# Fitting a small helical binder to a heavy-metal-associated domain

How do you grip a surface where a bulky tryptophan sits among small, polar and charged side chains? Its ring needs shelter from water, while its polar neighbours need partners if they are covered. That is the problem posed by our target, a heavy-metal-associated domain-containing protein from Bacillaceae.

The target sequence: MESGSWKLEGVKTKEDADKVLQALNSVWGVRKAEVNLNSGEAIVSFDEKAATYDDFAQAVIDSGYKVGGSKDEGL

Our starting minibinder, 88 residues long: SEEEKEEILEEFEEALGGLPELVREAFRELVEDAGLSVRELRKILEEVRELQGLDEDEFEERMGKFNRILRRMSPRAARIFVEIMRNQ

The two are predicted to dock like this:
Amino acid sequence: MESGSWKLEGVKTKEDADKVLQALNSVWGVRKAEVNLNSGEAIVSFDEKAATYDDFAQAVIDSGYKVGGSKDEGL
Amino acid sequence: SEEEKEEILEEFEEALGGLPELVREAFRELVEDAGLSVRELRKILEEVRELQGLDEDEFEERMGKFNRILRRMSPRAARIFVEIMRNQ
């Protein structure tokens, strides 16, 4: 069981958070998904046998939001 | 056609015979409610057949691959399938 977090861009309302949560919950192996509107972060717990970190990032991107801080190569 | 969908449903019921009833119900609802084409349903059937006879780790890994295929095909169908399985 692993956990991961991302900074999100464009997630400002409960509607935005609900869309991101729906995207995270569509990934097989997800155990818990949360979105914090104050910090703009998404947090997940998942079964690494079934899902990867990239599966969640792709699902969020496909729902129309940007993920930031998922790579160390920004600078 | 309706005849092709009925044949696919019969093949699903045979392929699902080694799986728990709730898993079978989730696939049945997927076939009936997700609005998938016959070709998409046959693709899913191929993936379902590969779920048979797996140990726990293999099953979870293969379900992950299935989920990736389903999400590419229909994000709505993927969300519905995961929700059904989680609400058991």

Every structure and binding effect we discuss comes from a prediction model, with no laboratory test behind it.

The binder presents its fourth and fifth helices. Its Met63, Val82 and Met85 gather around the target's loop residue Trp28, while its Arg68 and Arg71 form salt bridges with the target's Asp55. We compare each mutant with the working design, the best so far. All changes are in the binder.

## Glu60 to Phe, Asn67 to Tyr, Arg86 to His

This mutant is predicted to bind better and becomes the working design. In helix 4, Glu60 hydrogen-bonds to the target's Trp28 but sits near the like-charged Asp47. Phe60 removes that charge, makes a backbone hydrogen bond to Trp28, and lies against Trp28, Gly29, Asp47 and Ala50.

Tyr67 gives up asparagine's hydrogen bonds to the target backbone but still covers Val27 and Trp28. His86, in helix 5, bonds to the target's Asn25 as arginine did, now through its backbone. The binder's Arg68 also gains a hydrogen bond to the target's Ala50 backbone. Less repulsion and more aromatic packing plausibly help, though we cannot divide the credit.

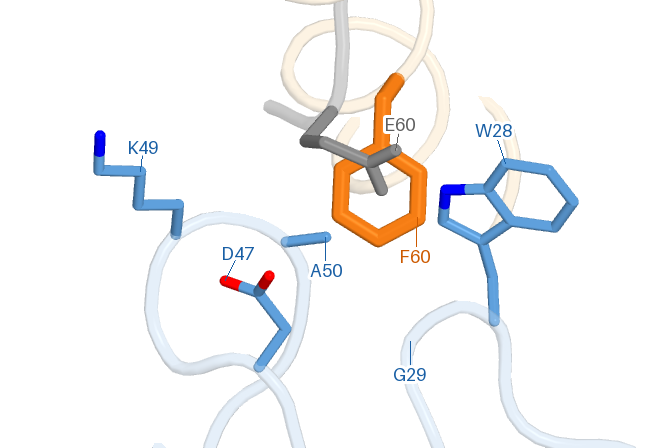
Glu60 to Phe, with the old side chain gray, the new one orange, and target residues including Trp28, Asp47 and Ala50 blue. Each close-up shows one of several predicted models, with close polar atoms joined by dashes; the text follows the consensus of the predictions, so the two can differ.

## Asp55 to Ser, Glu61 to Ile, Arg79 to Ala

Predicted affinity is about the same, so the working design stands. The binder's own Asp55, in a loop, has no steady target contact, nor does serine. Ile61 rests against the target's Lys49 as glutamate did, and Ala79 only grazes Ser26, which arginine lay against.

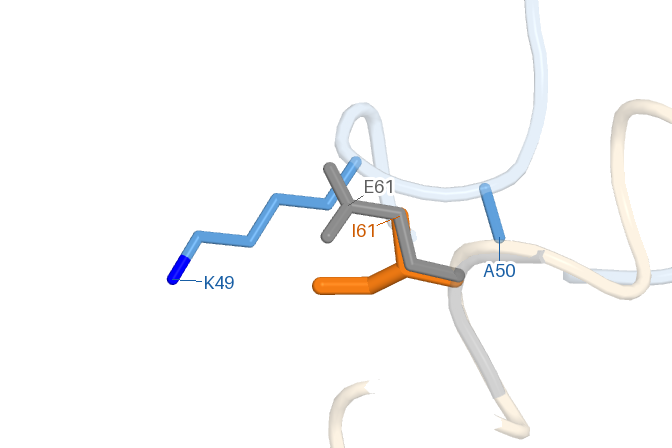
Glu61 to Ile beside the target's Lys49 and Ala50.

## Arg68 to Thr

The predicted effect is strongly negative, and we discard the change. The model can no longer place the binder reliably. Arg68 reaches both the target's Ala50 backbone and its Asp55 carboxylate, and short, neutral threonine presumably cannot do that job.

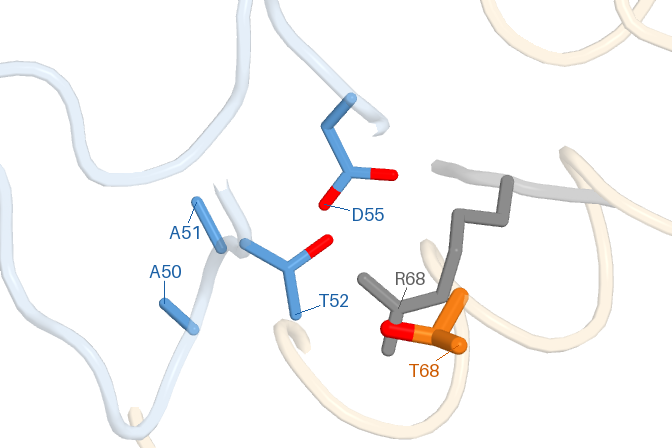
Arg68 to Thr near the target's Ala50 and Asp55.

## Glu61 to Arg, Ala78 to Arg, Glu83 to Ser

Predicted affinity is far lower, with no dependable complex, so we keep none of these. Arg61 would put positive charge beside the target's Lys49, Arg78 adds bulk near Ser26, and Ser83 may be too short for glutamate's hydrogen bond to Gln22. Any could contribute.

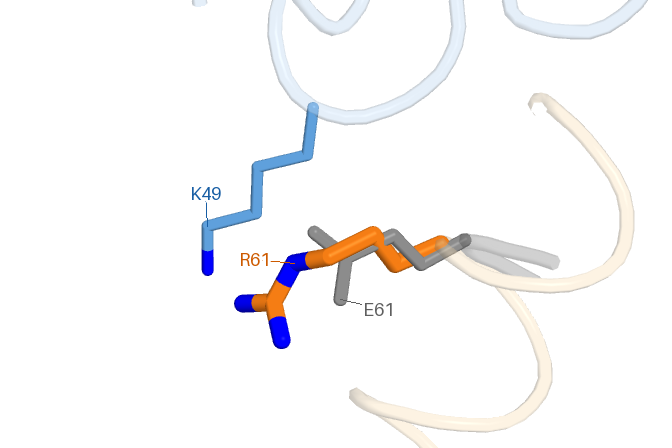
Glu61 to Arg next to the target's Lys49.

## Phe60 to Ala, Arg79 to Ile, His86 to Phe

We get a mutant predicted to bind far worse, and set it aside. Its docking is uncertain, so we reason from the old contacts. Alanine removes the ring beside the target's Trp28, Ile79 shortens the side chain touching Ser26, and Phe86 lacks histidine's polar atoms for bonding to Asn25.

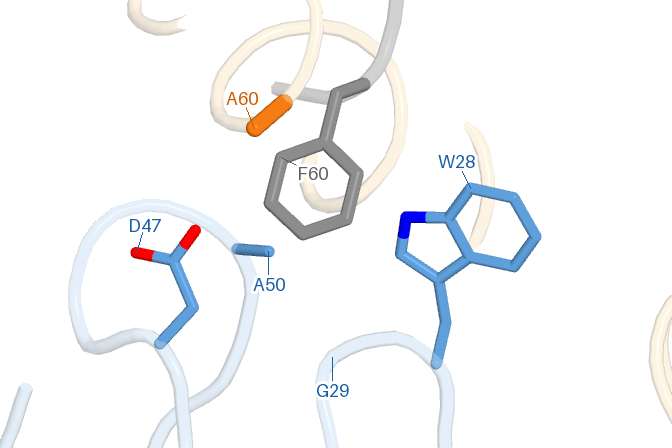
Phe60 to Ala by the target's Trp28, Gly29, Asp47 and Ala50.

## Phe60 to Met, Pro75 to Tyr, Val82 to Met

Here the predicted effect is negative, and the working design stays. Met60 keeps most of phenylalanine's contacts but misses the target's Gly29. Tyr75 still meets Asp62, and Met82 still meets Ser26 and Trp28. Elsewhere, the binder's Arg79 leaves Ser26 and its Glu83 loses the bond to Gln22, so perhaps the larger side chains nudge helix 5 away.

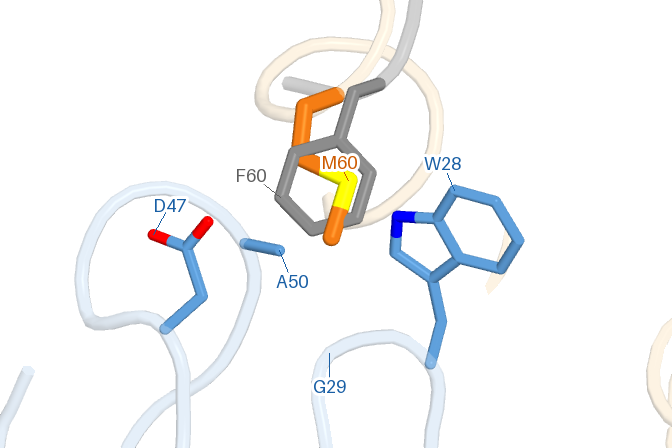
Phe60 to Met facing the target's Trp28, Gly29, Asp47 and Ala50.

## Arg68 to Ser, Glu83 to Asp, His86 to Asn

Predicted affinity is much lower, and we drop the mutant, whose placement is unreliable. Each change shortens a side chain that hydrogen-bonds to the target, at Ala50, Gln22 and Asn25 respectively. Losing Arg68's charge and reach could be enough, judging by threonine.

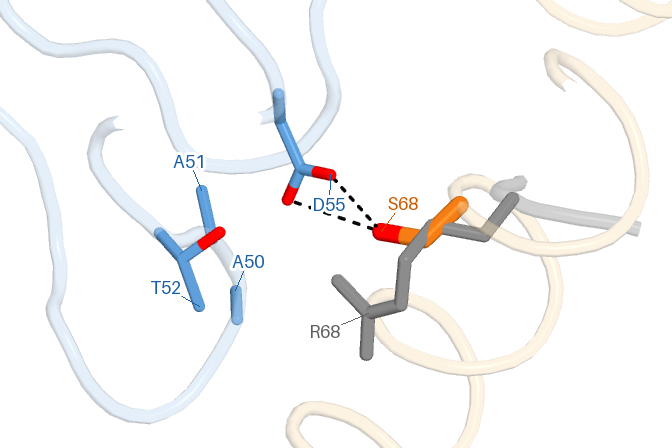
Arg68 to Ser near the target's Ala50, Thr52 and Asp55.

## Arg68 to Asn, Arg79 to Met, His86 to Tyr

This combination is predicted to bind far worse and goes no further. No trustworthy complex emerges. Asparagine can donate hydrogen bonds but cannot form a salt bridge with the target's Asp55. The accompanying changes, near Ser26 and Asn25, cannot be judged separately.

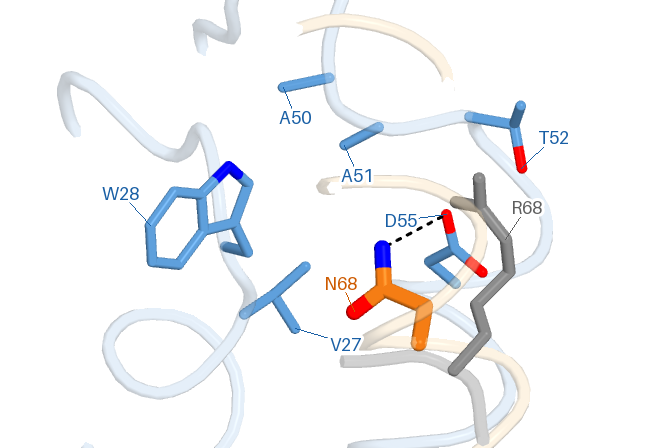
Arg68 to Asn with the target's Trp28, Ala50 and Asp55.

## Tyr67 to Phe

The predicted effect is sharply negative, so tyrosine stays. Removing just a hydroxyl leaves the model unsure where the binder sits. Tyr67 lies against the target's Val27 and Trp28 with no hydrogen bond identified, so its contacts do not explain the loss.

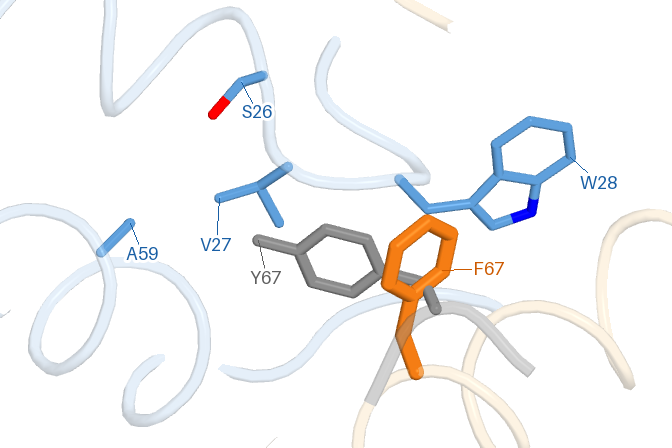
Tyr67 to Phe beside the target's Val27 and Trp28.

## Leu51 to Glu, Tyr67 to His, Val82 to Leu, His86 to Leu

Predicted affinity is far lower, the docking is unresolved, and we move on without these. His67 and Leu82 both reshape the cover over the target's Trp28, while Leu86 cannot supply a side-chain hydrogen bond to Asn25. Leu51, in helix 3, has no steady target contact, though a charge there might disturb the fold.

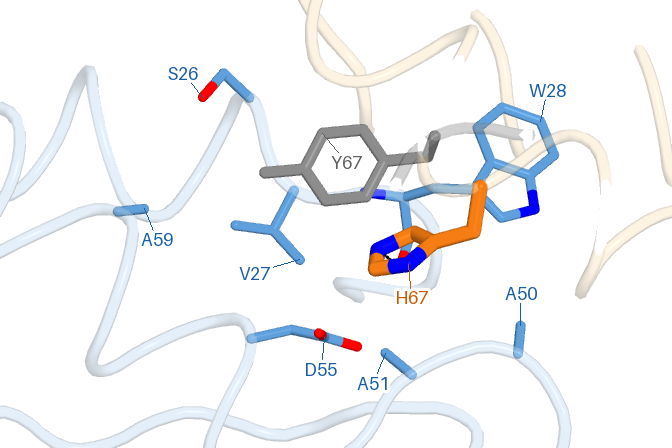
Tyr67 to His near the target's Val27, Trp28 and Asp55.

## Glu32 to Arg, Ala34 to Phe, Glu61 to Ile, Arg79 to Ala

The predicted effect is positive, and we carry all four forward. Ile61 again touches the target's Lys49, and Ala79 skims Ser26. That pair appeared in the earlier neutral mutant, which points toward Arg32 in helix 2 and Phe34 in the following loop. Neither position contacts the target steadily, before or after, so any benefit is presumably indirect.

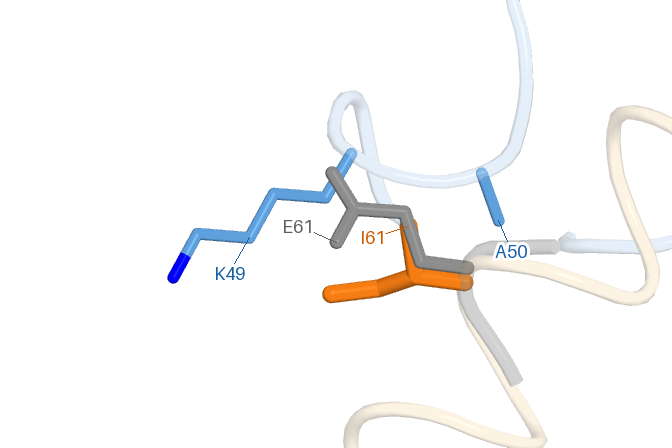
Glu61 to Ile alongside the target's Lys49 and Ala50.

## Phe60 to Asp, Ile61 to Glu, Tyr67 to Asn, Ala79 to Arg

The mutant is predicted to bind much worse, and we leave it. Asp60 hardly reaches the target's Trp28, Glu61 loses Lys49, and the binder's Arg68 loses its bond to Ala50. Asn67 recovers its hydrogen bonds to the Ser26 and Trp28 backbone, and Arg79 spreads across Gln22, Asn25 and Ser26, but these gains apparently cannot compensate.

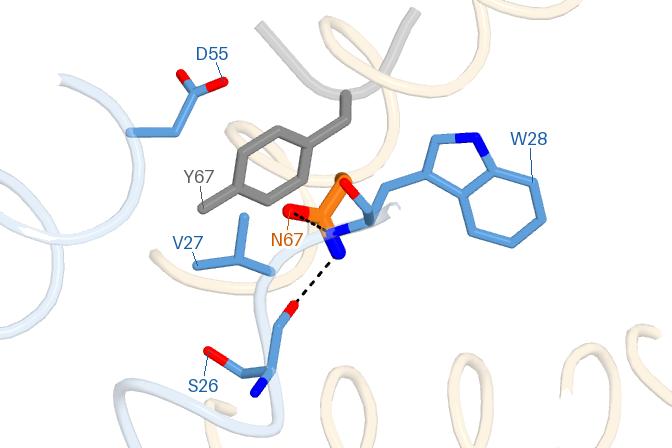
Tyr67 to Asn by the target's Ser26, Val27, Trp28 and Asp55.

## Glu2 to Pro, Leu22 to Arg, Val38 to Glu

Predicted affinity is higher, giving us a new working design. These positions lie in helix 1, a loop and helix 3, and none touches the target steadily with either side chain. The contacts leave this gain unexplained.

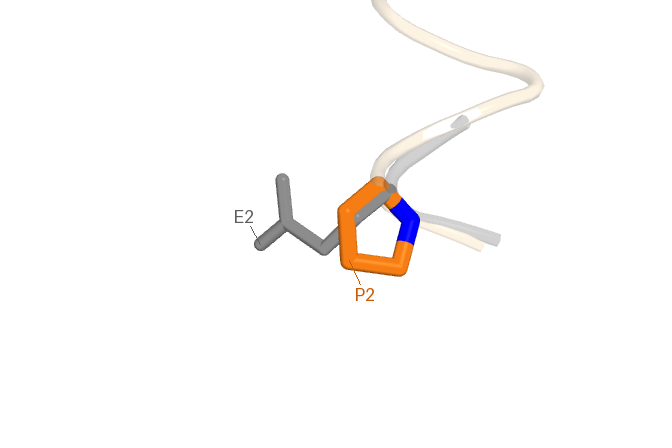
Glu2 to Pro, with no target residue close enough to draw.

## Phe60 to Met, Tyr67 to Arg, Glu83 to Val

We see a large negative predicted effect and reject the set. The model finds no convincing arrangement. Both aromatic rings beside the target's Trp28 are gone, and valine cannot make Glu83's hydrogen bonds, which by now reach Gln22 and Ser26.

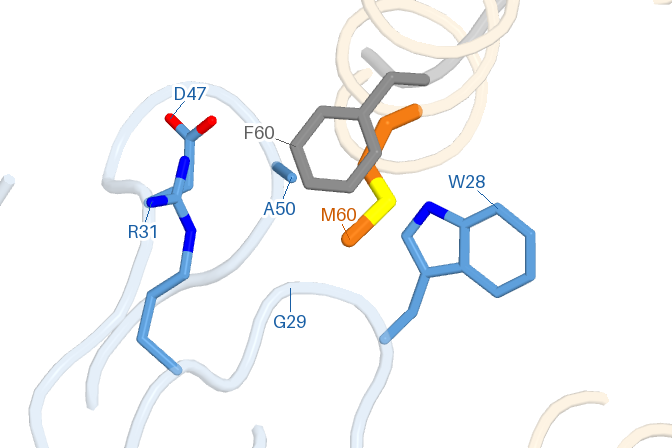
Phe60 to Met near the target's Trp28, Asp47 and Ala50.

## Phe60 to Glu, Ile61 to Glu, Ala79 to Leu

This one is predicted to bind far worse and is not kept. Glu60 bonds to the target's Trp28 but loses phenylalanine's wider packing. Glu61 only brushes Lys49, and Leu79, like alanine, scarcely meets Ser26. The binder's Arg71 switches its salt bridge from Asp55 to Asp62, and its Glu83 lets go of Ser26, suggesting a shifted interface.

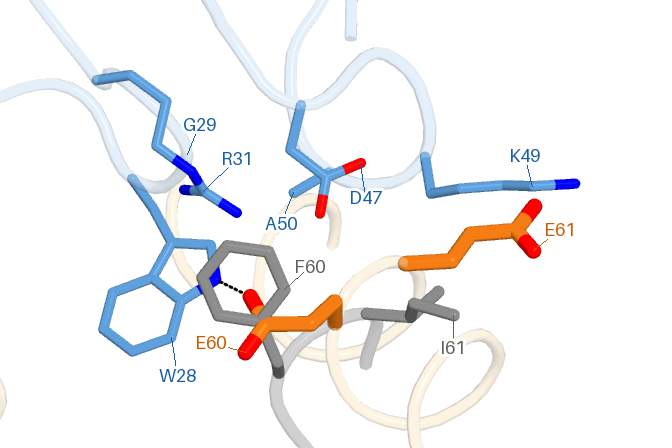
Phe60 to Glu and Ile61 to Glu opposite the target's Trp28, Asp47 and Lys49.

## Val23 to Pro

The predicted effect is positive, and we adopt the change. Neither side chain has a steady target contact. Proline can suit the beginning of a helix, here helix 2, so it may steady the fold, but that is an inference.

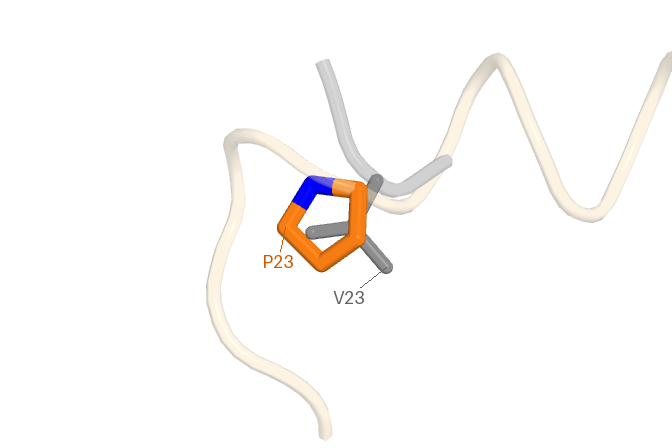
Val23 to Pro, with no target residue within drawing range.

## What this target asks for

That mutant is our best overall, predicted to bind far better than the start, with a confidently modelled interface.

Its sequence: SPEEKEEILEEFEEALGGLPERPREAFRELVRDFGLSERELRKILEEVRELQGLDEDEFFIRMGKFYRILRRMSPRAAAIFVEIMHNQ

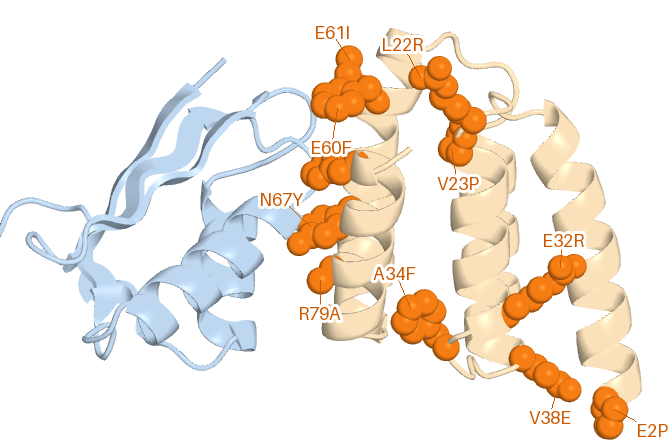
The final complex, with the target pale blue, the binder pale orange, and side chains that differ from the start as orange spheres.

The predictions favor surrounding the target's Trp28 with the binder's aromatic Phe60 and Tyr67, supported by nonpolar Met63, Val82 and Met85. They favor long, positive Arg68 for the target's Asp55 and Ala50 backbone, with Arg71 sharing Asp55. Single changes support Tyr67 and Arg68 directly, while the case for Phe60 rests on combinations.

At the edges, the favored design sets Ile61 against the target's Lys49, Pro75 against Asp62, and Glu83 within hydrogen-bonding reach of Gln22 and Ser26. Position 79 can be small, and changes away from the interface can raise predicted affinity too.

The predictions argue against acidic or small residues at binder position 60, short neutral ones at 68, and even the loss of Tyr67's hydroxyl.